Researcher: The target is F-box/WD repeat-containing protein 7-like from Corticium candelabrum, possibly just one domain of it: MQQCVTSLLFVVVYCCQFDENRVVSGSADATLRIWDTTTGKTKHVLTGHEAEIYCLQYNDVVIASGSADSSVRVWNHQGLCLHELKEHLGIVRCLHLTRTRLVTGGDVRKIIIWDTERGEMCNIIHRNPTSLHQMWVDDTRLITASPDAPGTITIINFW

The starting design is a nanobody: QVQLQESGGGLVQAGGSLRLSCAASGIISSRSTTAWYRQTPGKQRERIAIITFRGYINYVDSVKGRFTISRDDAKNTMYLQMNSLIPEDTAVYYCNLLEYRDGRVQKFWGRGTQVTVSS

How does it sit?

Modeller: Every structure and outcome here is predicted by a model, not measured. Numbering is sequential along each chain, with no antibody scheme.

In the binder's CDR2, T52 hydrogen-bonds to target E52, Y56 rests on target V12 and A28, and N58 meets target D29, whose backbone bonds to framework R47. In CDR3, L98 lies against target E50 and D69, Y100 covers target A68 and I91, and R104 touches target V108. Binder V105 pairs backbones with target L89, and binder K107 forms a salt bridge with target E50.

Researcher: What does the binder replacement Y56→L do?

Modeller: The rank is about the same. Leucine keeps the contacts with target V12 and A28 and adds D29, so the aromatic ring seems dispensable. The starting sequence remains the working design.

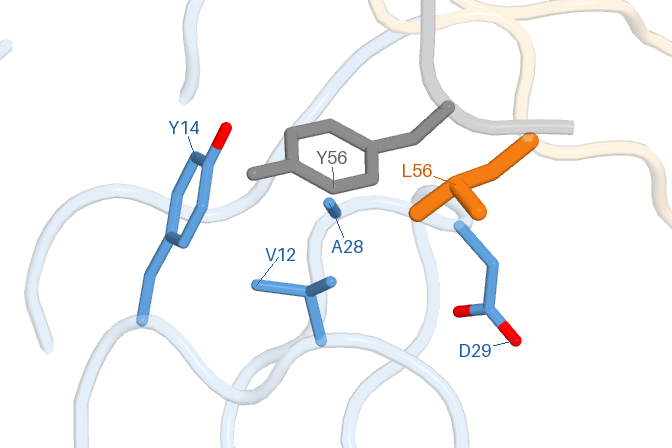
Y56→L beside target V12, A28 and D29, with the old side chain gray, the new one orange and target residues blue. Throughout, dashed lines are the polar contacts of just the one model drawn; the text follows the consensus of the predictions, so the two can differ.

Researcher: And R54→Y?

Modeller: The predicted effect is neutral. The arginine only grazes target Y14 and Y54, while the new tyrosine settles against target Y14. That contact brings no clear benefit, and the arginine stays.

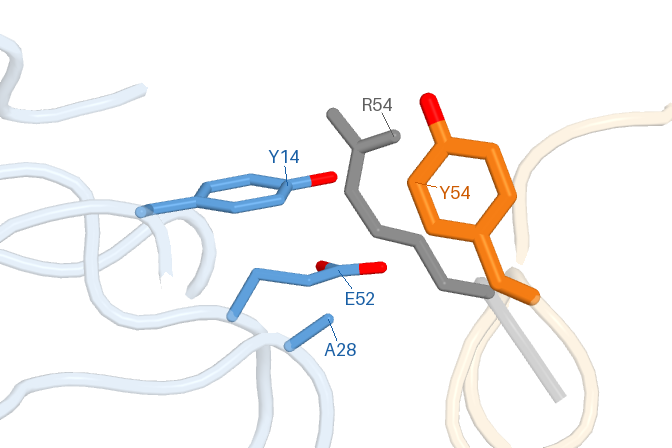
R54→Y near target Y14, A28 and E52, with the old binder laid onto the new pose.

Researcher: What about G103→Y/R104→S/K107→Y?

Modeller: That design ranks far lower and has no reliable placement. It removes the side chains that touch target V108 and pair with target E50. Losing the salt bridge may matter, but the three replacements cannot be separated.

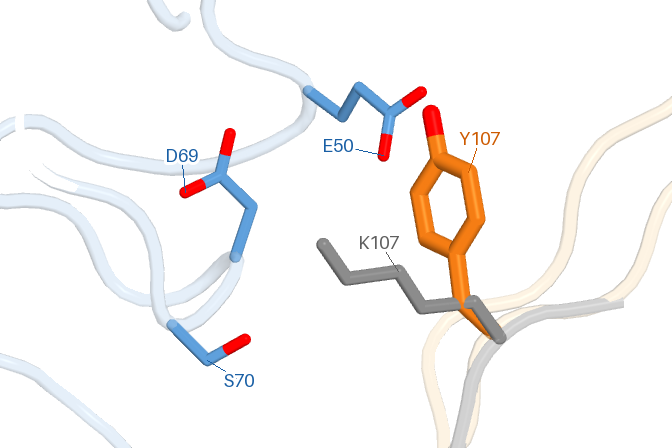
K107→Y near target E50, D69 and S70, with the variant laid onto the earlier design's pose.

Researcher: How does V105→Y fare?

Modeller: It is much less likely to bind, by the model. Valine fits against target S70 and G90 while its backbone bonds to target L89. Tyrosine may be too bulky for so close an approach, though its pose is too uncertain to tell.

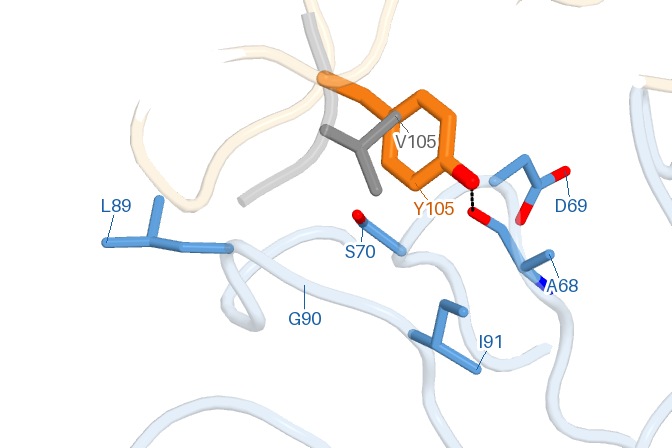
V105→Y beside target S70, L89 and G90.

Researcher: And L98→A?

Modeller: The predicted effect is strongly negative, and the model cannot place the binder with confidence. Alanine is probably too short to cover target E50 and D69 as leucine does. Even acidic residues offer carbon atoms for a nonpolar neighbour to lean on.

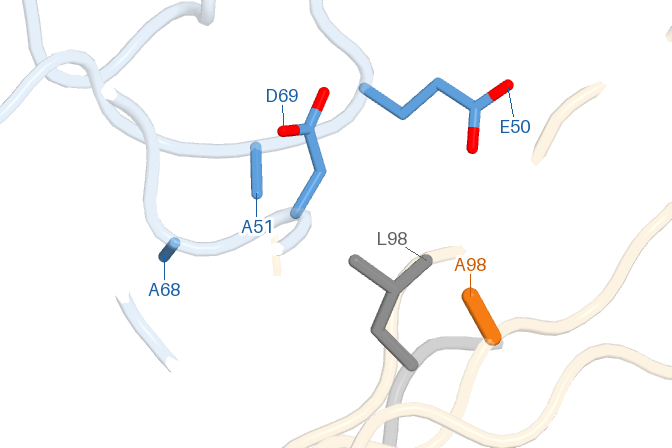
L98→A beside target E50 and D69.

Researcher: What happens with Y56→W/L98→W/Y100→W?

Modeller: This is a far poorer predicted binder, with no dependable pose. The original residues fit against target loops around A28, D69 and I91. Tryptophans could crowd those surfaces, but no single replacement can be blamed.

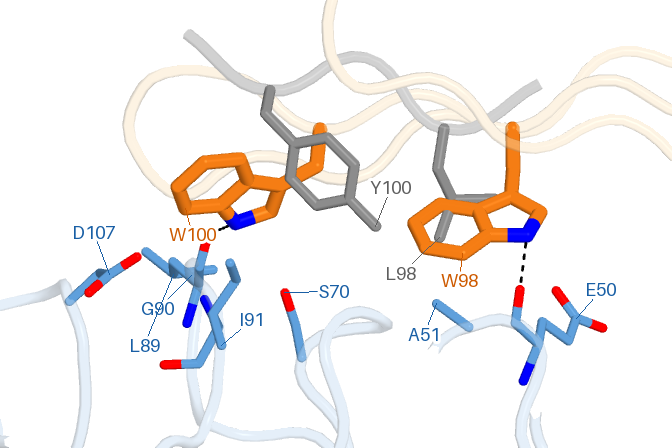
Y100→W and L98→W near target E50, A51 and I91.

Researcher: And F53→R/Y100→R/R104→N?

Modeller: It ranks about level, so the working design is still the starting one. Binder R53 gains a salt bridge to target E52 and a hydrogen bond to target Y54. Binder R100 pairs with target D107, but loses the bond to target A68 and approaches the target's positive R93. Binder N104 keeps little contact with target V108. Gains and losses may cancel.

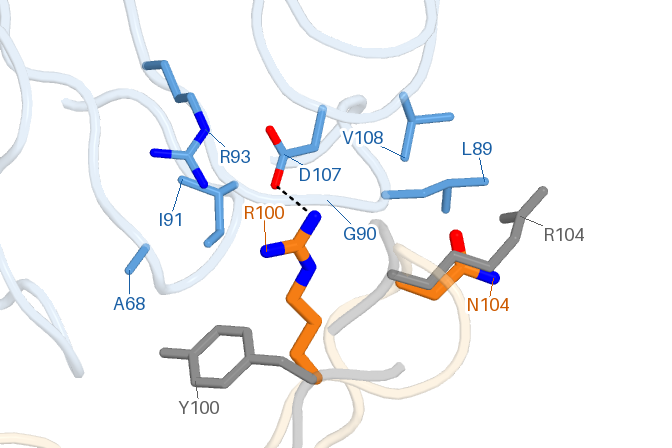
Y100→R and R104→N near target I91, R93, D107 and V108.

Researcher: What does T52→R do?

Modeller: It ranks lower. Threonine touches and hydrogen-bonds to target E52. Arginine offers a complementary charge but may be too long here, and there is no trustworthy pose to check that against.

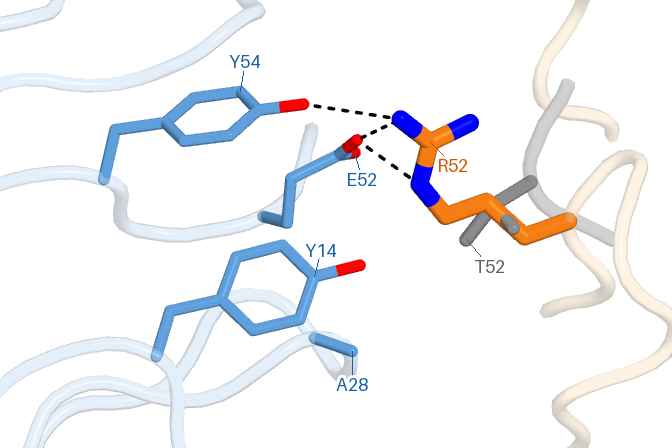
T52→R near target Y14, A28 and E52.

Researcher: How about L98→N?

Modeller: The model makes it less likely to bind and leaves its placement unresolved. Asparagine is near leucine in size but polar, which suggests that the contact with target E50 and D69 depends on nonpolar surface.

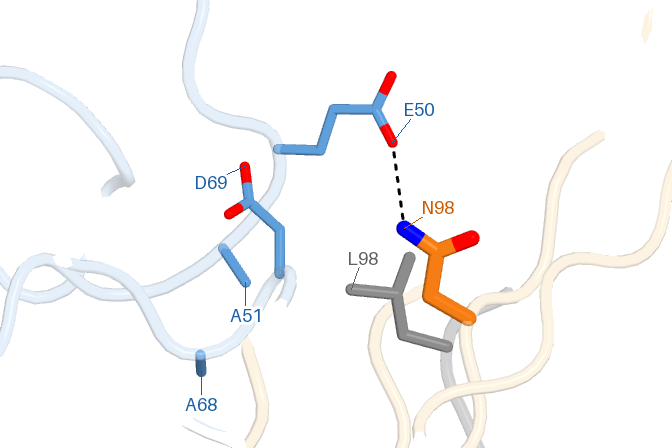
L98→N beside target E50 and D69.

Researcher: And F53→R alone?

Modeller: The predicted effect is positive, and this becomes the working design. Phenylalanine hardly reaches target E52 and Y54, whereas arginine forms a salt bridge with the first and a hydrogen bond with the second. Its backbone also bonds to target E52. A long, positive donor appears to suit this patch, and its two earlier companion replacements together probably masked the benefit.

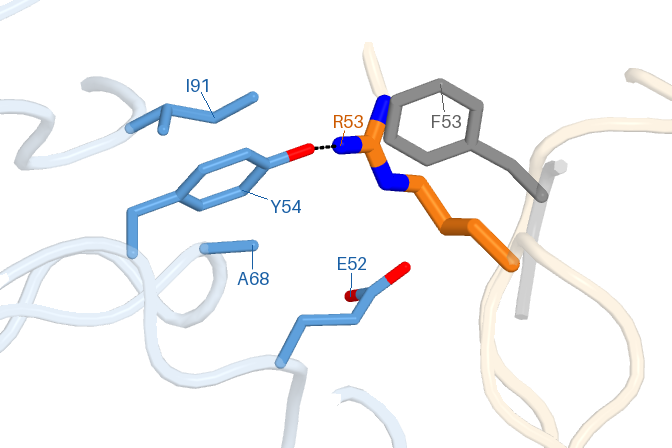
F53→R beside target E52 and Y54.

Researcher: What about N58→Y?

Modeller: That gives a better predicted binder, and it is carried forward. In the working design, asparagine only brushes target D29 and T31. Tyrosine lies across both and reaches target T47, so its broad ring plausibly covers surface that was going unused.

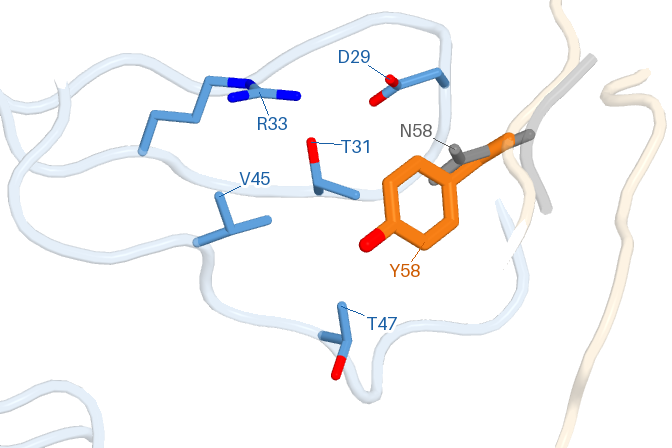
N58→Y beside target D29, T31 and T47.

Researcher: And Y56→I?

Modeller: The rank is essentially unchanged, so the tyrosine stays. Isoleucine gives up target A28 and D29 and scarcely meets V12, while binder Y58 picks up contacts with target V11 and V12, perhaps compensating.

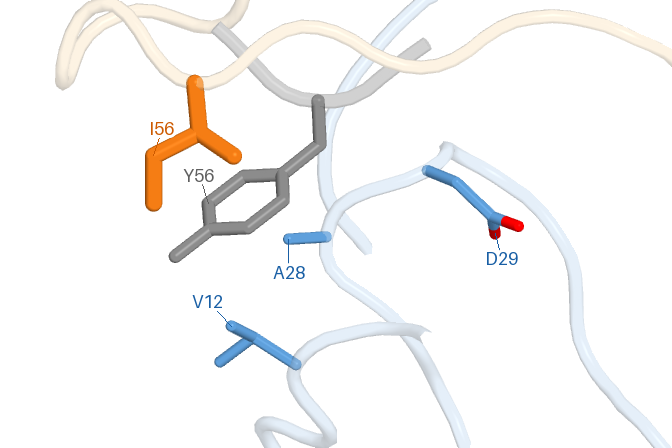
Y56→I near target V12, A28 and D29.

Researcher: How does S32→R/Y56→S/G103→D fare?

Modeller: It ranks higher, and all three replacements enter the working design. The contacts do not explain this well. Binder R32 has no steady partner, S56 keeps target A28 and D29 but loses V12, and D103 sits near the like-charged target D107. Binder R53 regains a backbone bond to target E52, but no one replacement can take the credit.

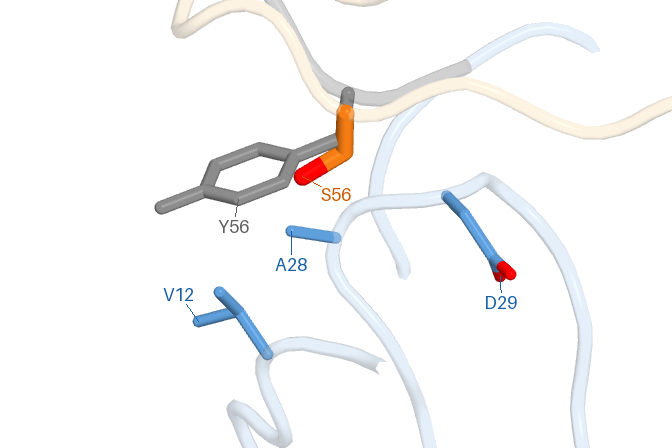
Y56→S near target V12, A28 and D29.

Researcher: What happens with Y58→F/L98→R/Y100→K?

Modeller: By the model, binding is far less likely, and no pose is convincing. Binder position 58 loses its hydroxyl, and flexible positive chains replace the residues covering target E50, D69, A68 and I91. Losing L98 is a plausible cause, given its single replacements, but is not isolated here.

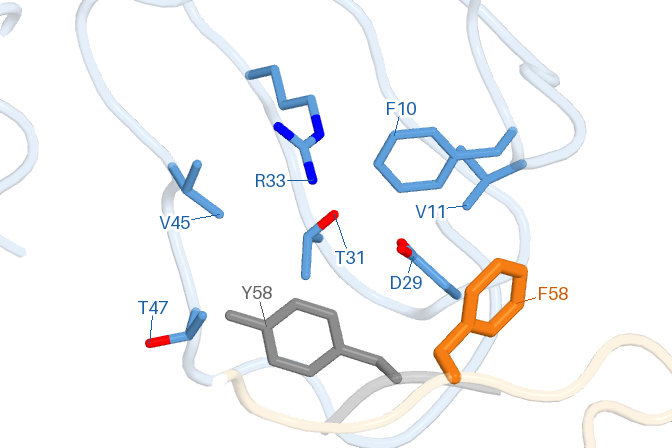
Y58→F near target D29, T31, V45 and T47.

Researcher: And T52→R on the current working design?

Modeller: The predicted effect is negative, so threonine stays. Arginine forms a salt bridge with target E52 and a hydrogen bond with target Y14, but drops the bond to the target's A28 backbone. Binder R53 also loses its packing and backbone bond with target E52, so the two arginines may compete for one glutamate.

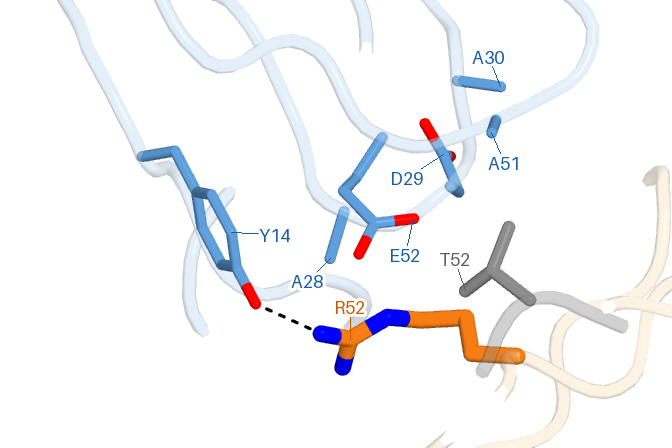
T52→R near target Y14, A28, D29 and E52.

Researcher: Which design is best overall?

Modeller: The one carrying S32→R/F53→R/Y56→S/N58→Y/G103→D. It ranks far higher than the start, with moderate confidence in its predicted interface. Its sequence is: QVQLQESGGGLVQAGGSLRLSCAASGIISSRRTTAWYRQTPGKQRERIAIITRRGSIYYVDSVKGRFTISRDDAKNTMYLQMNSLIPEDTAVYYCNLLEYRDDRVQKFWGRGTQVTVSS

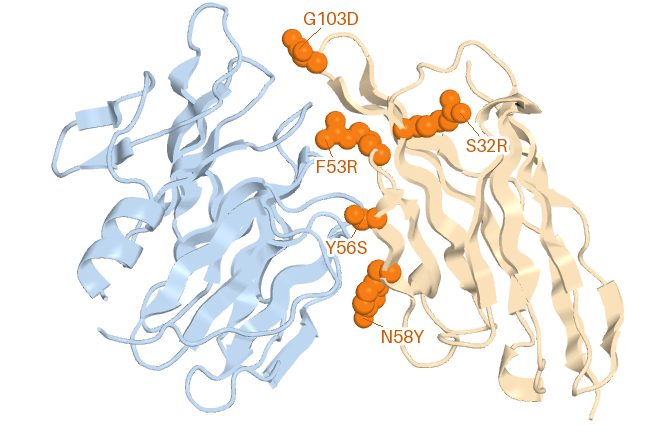
The whole final complex, with the target pale blue, the binder pale orange and side chains that differ from the start as orange spheres.

Researcher: What does this target want from a binder?

Modeller: In CDR2, the predictions favor arginine at 53 for target E52 and Y54, tyrosine at 58 across target D29, T31, V45 and T47, and a compact hydrogen-bonding threonine at 52. Position 56 tolerates several side chains.

In CDR3, they favor keeping nonpolar L98 against target E50 and D69, and compact V105 where the backbones pair. Binder Y100 on target A68 and I91, and binder K107 opposite target E50, also carry the interface, though neither is varied alone. They argue against a small or polar residue at 98, a bulky ring at 105 and arginine at 52, where a new salt bridge appears to come at a neighbour's expense.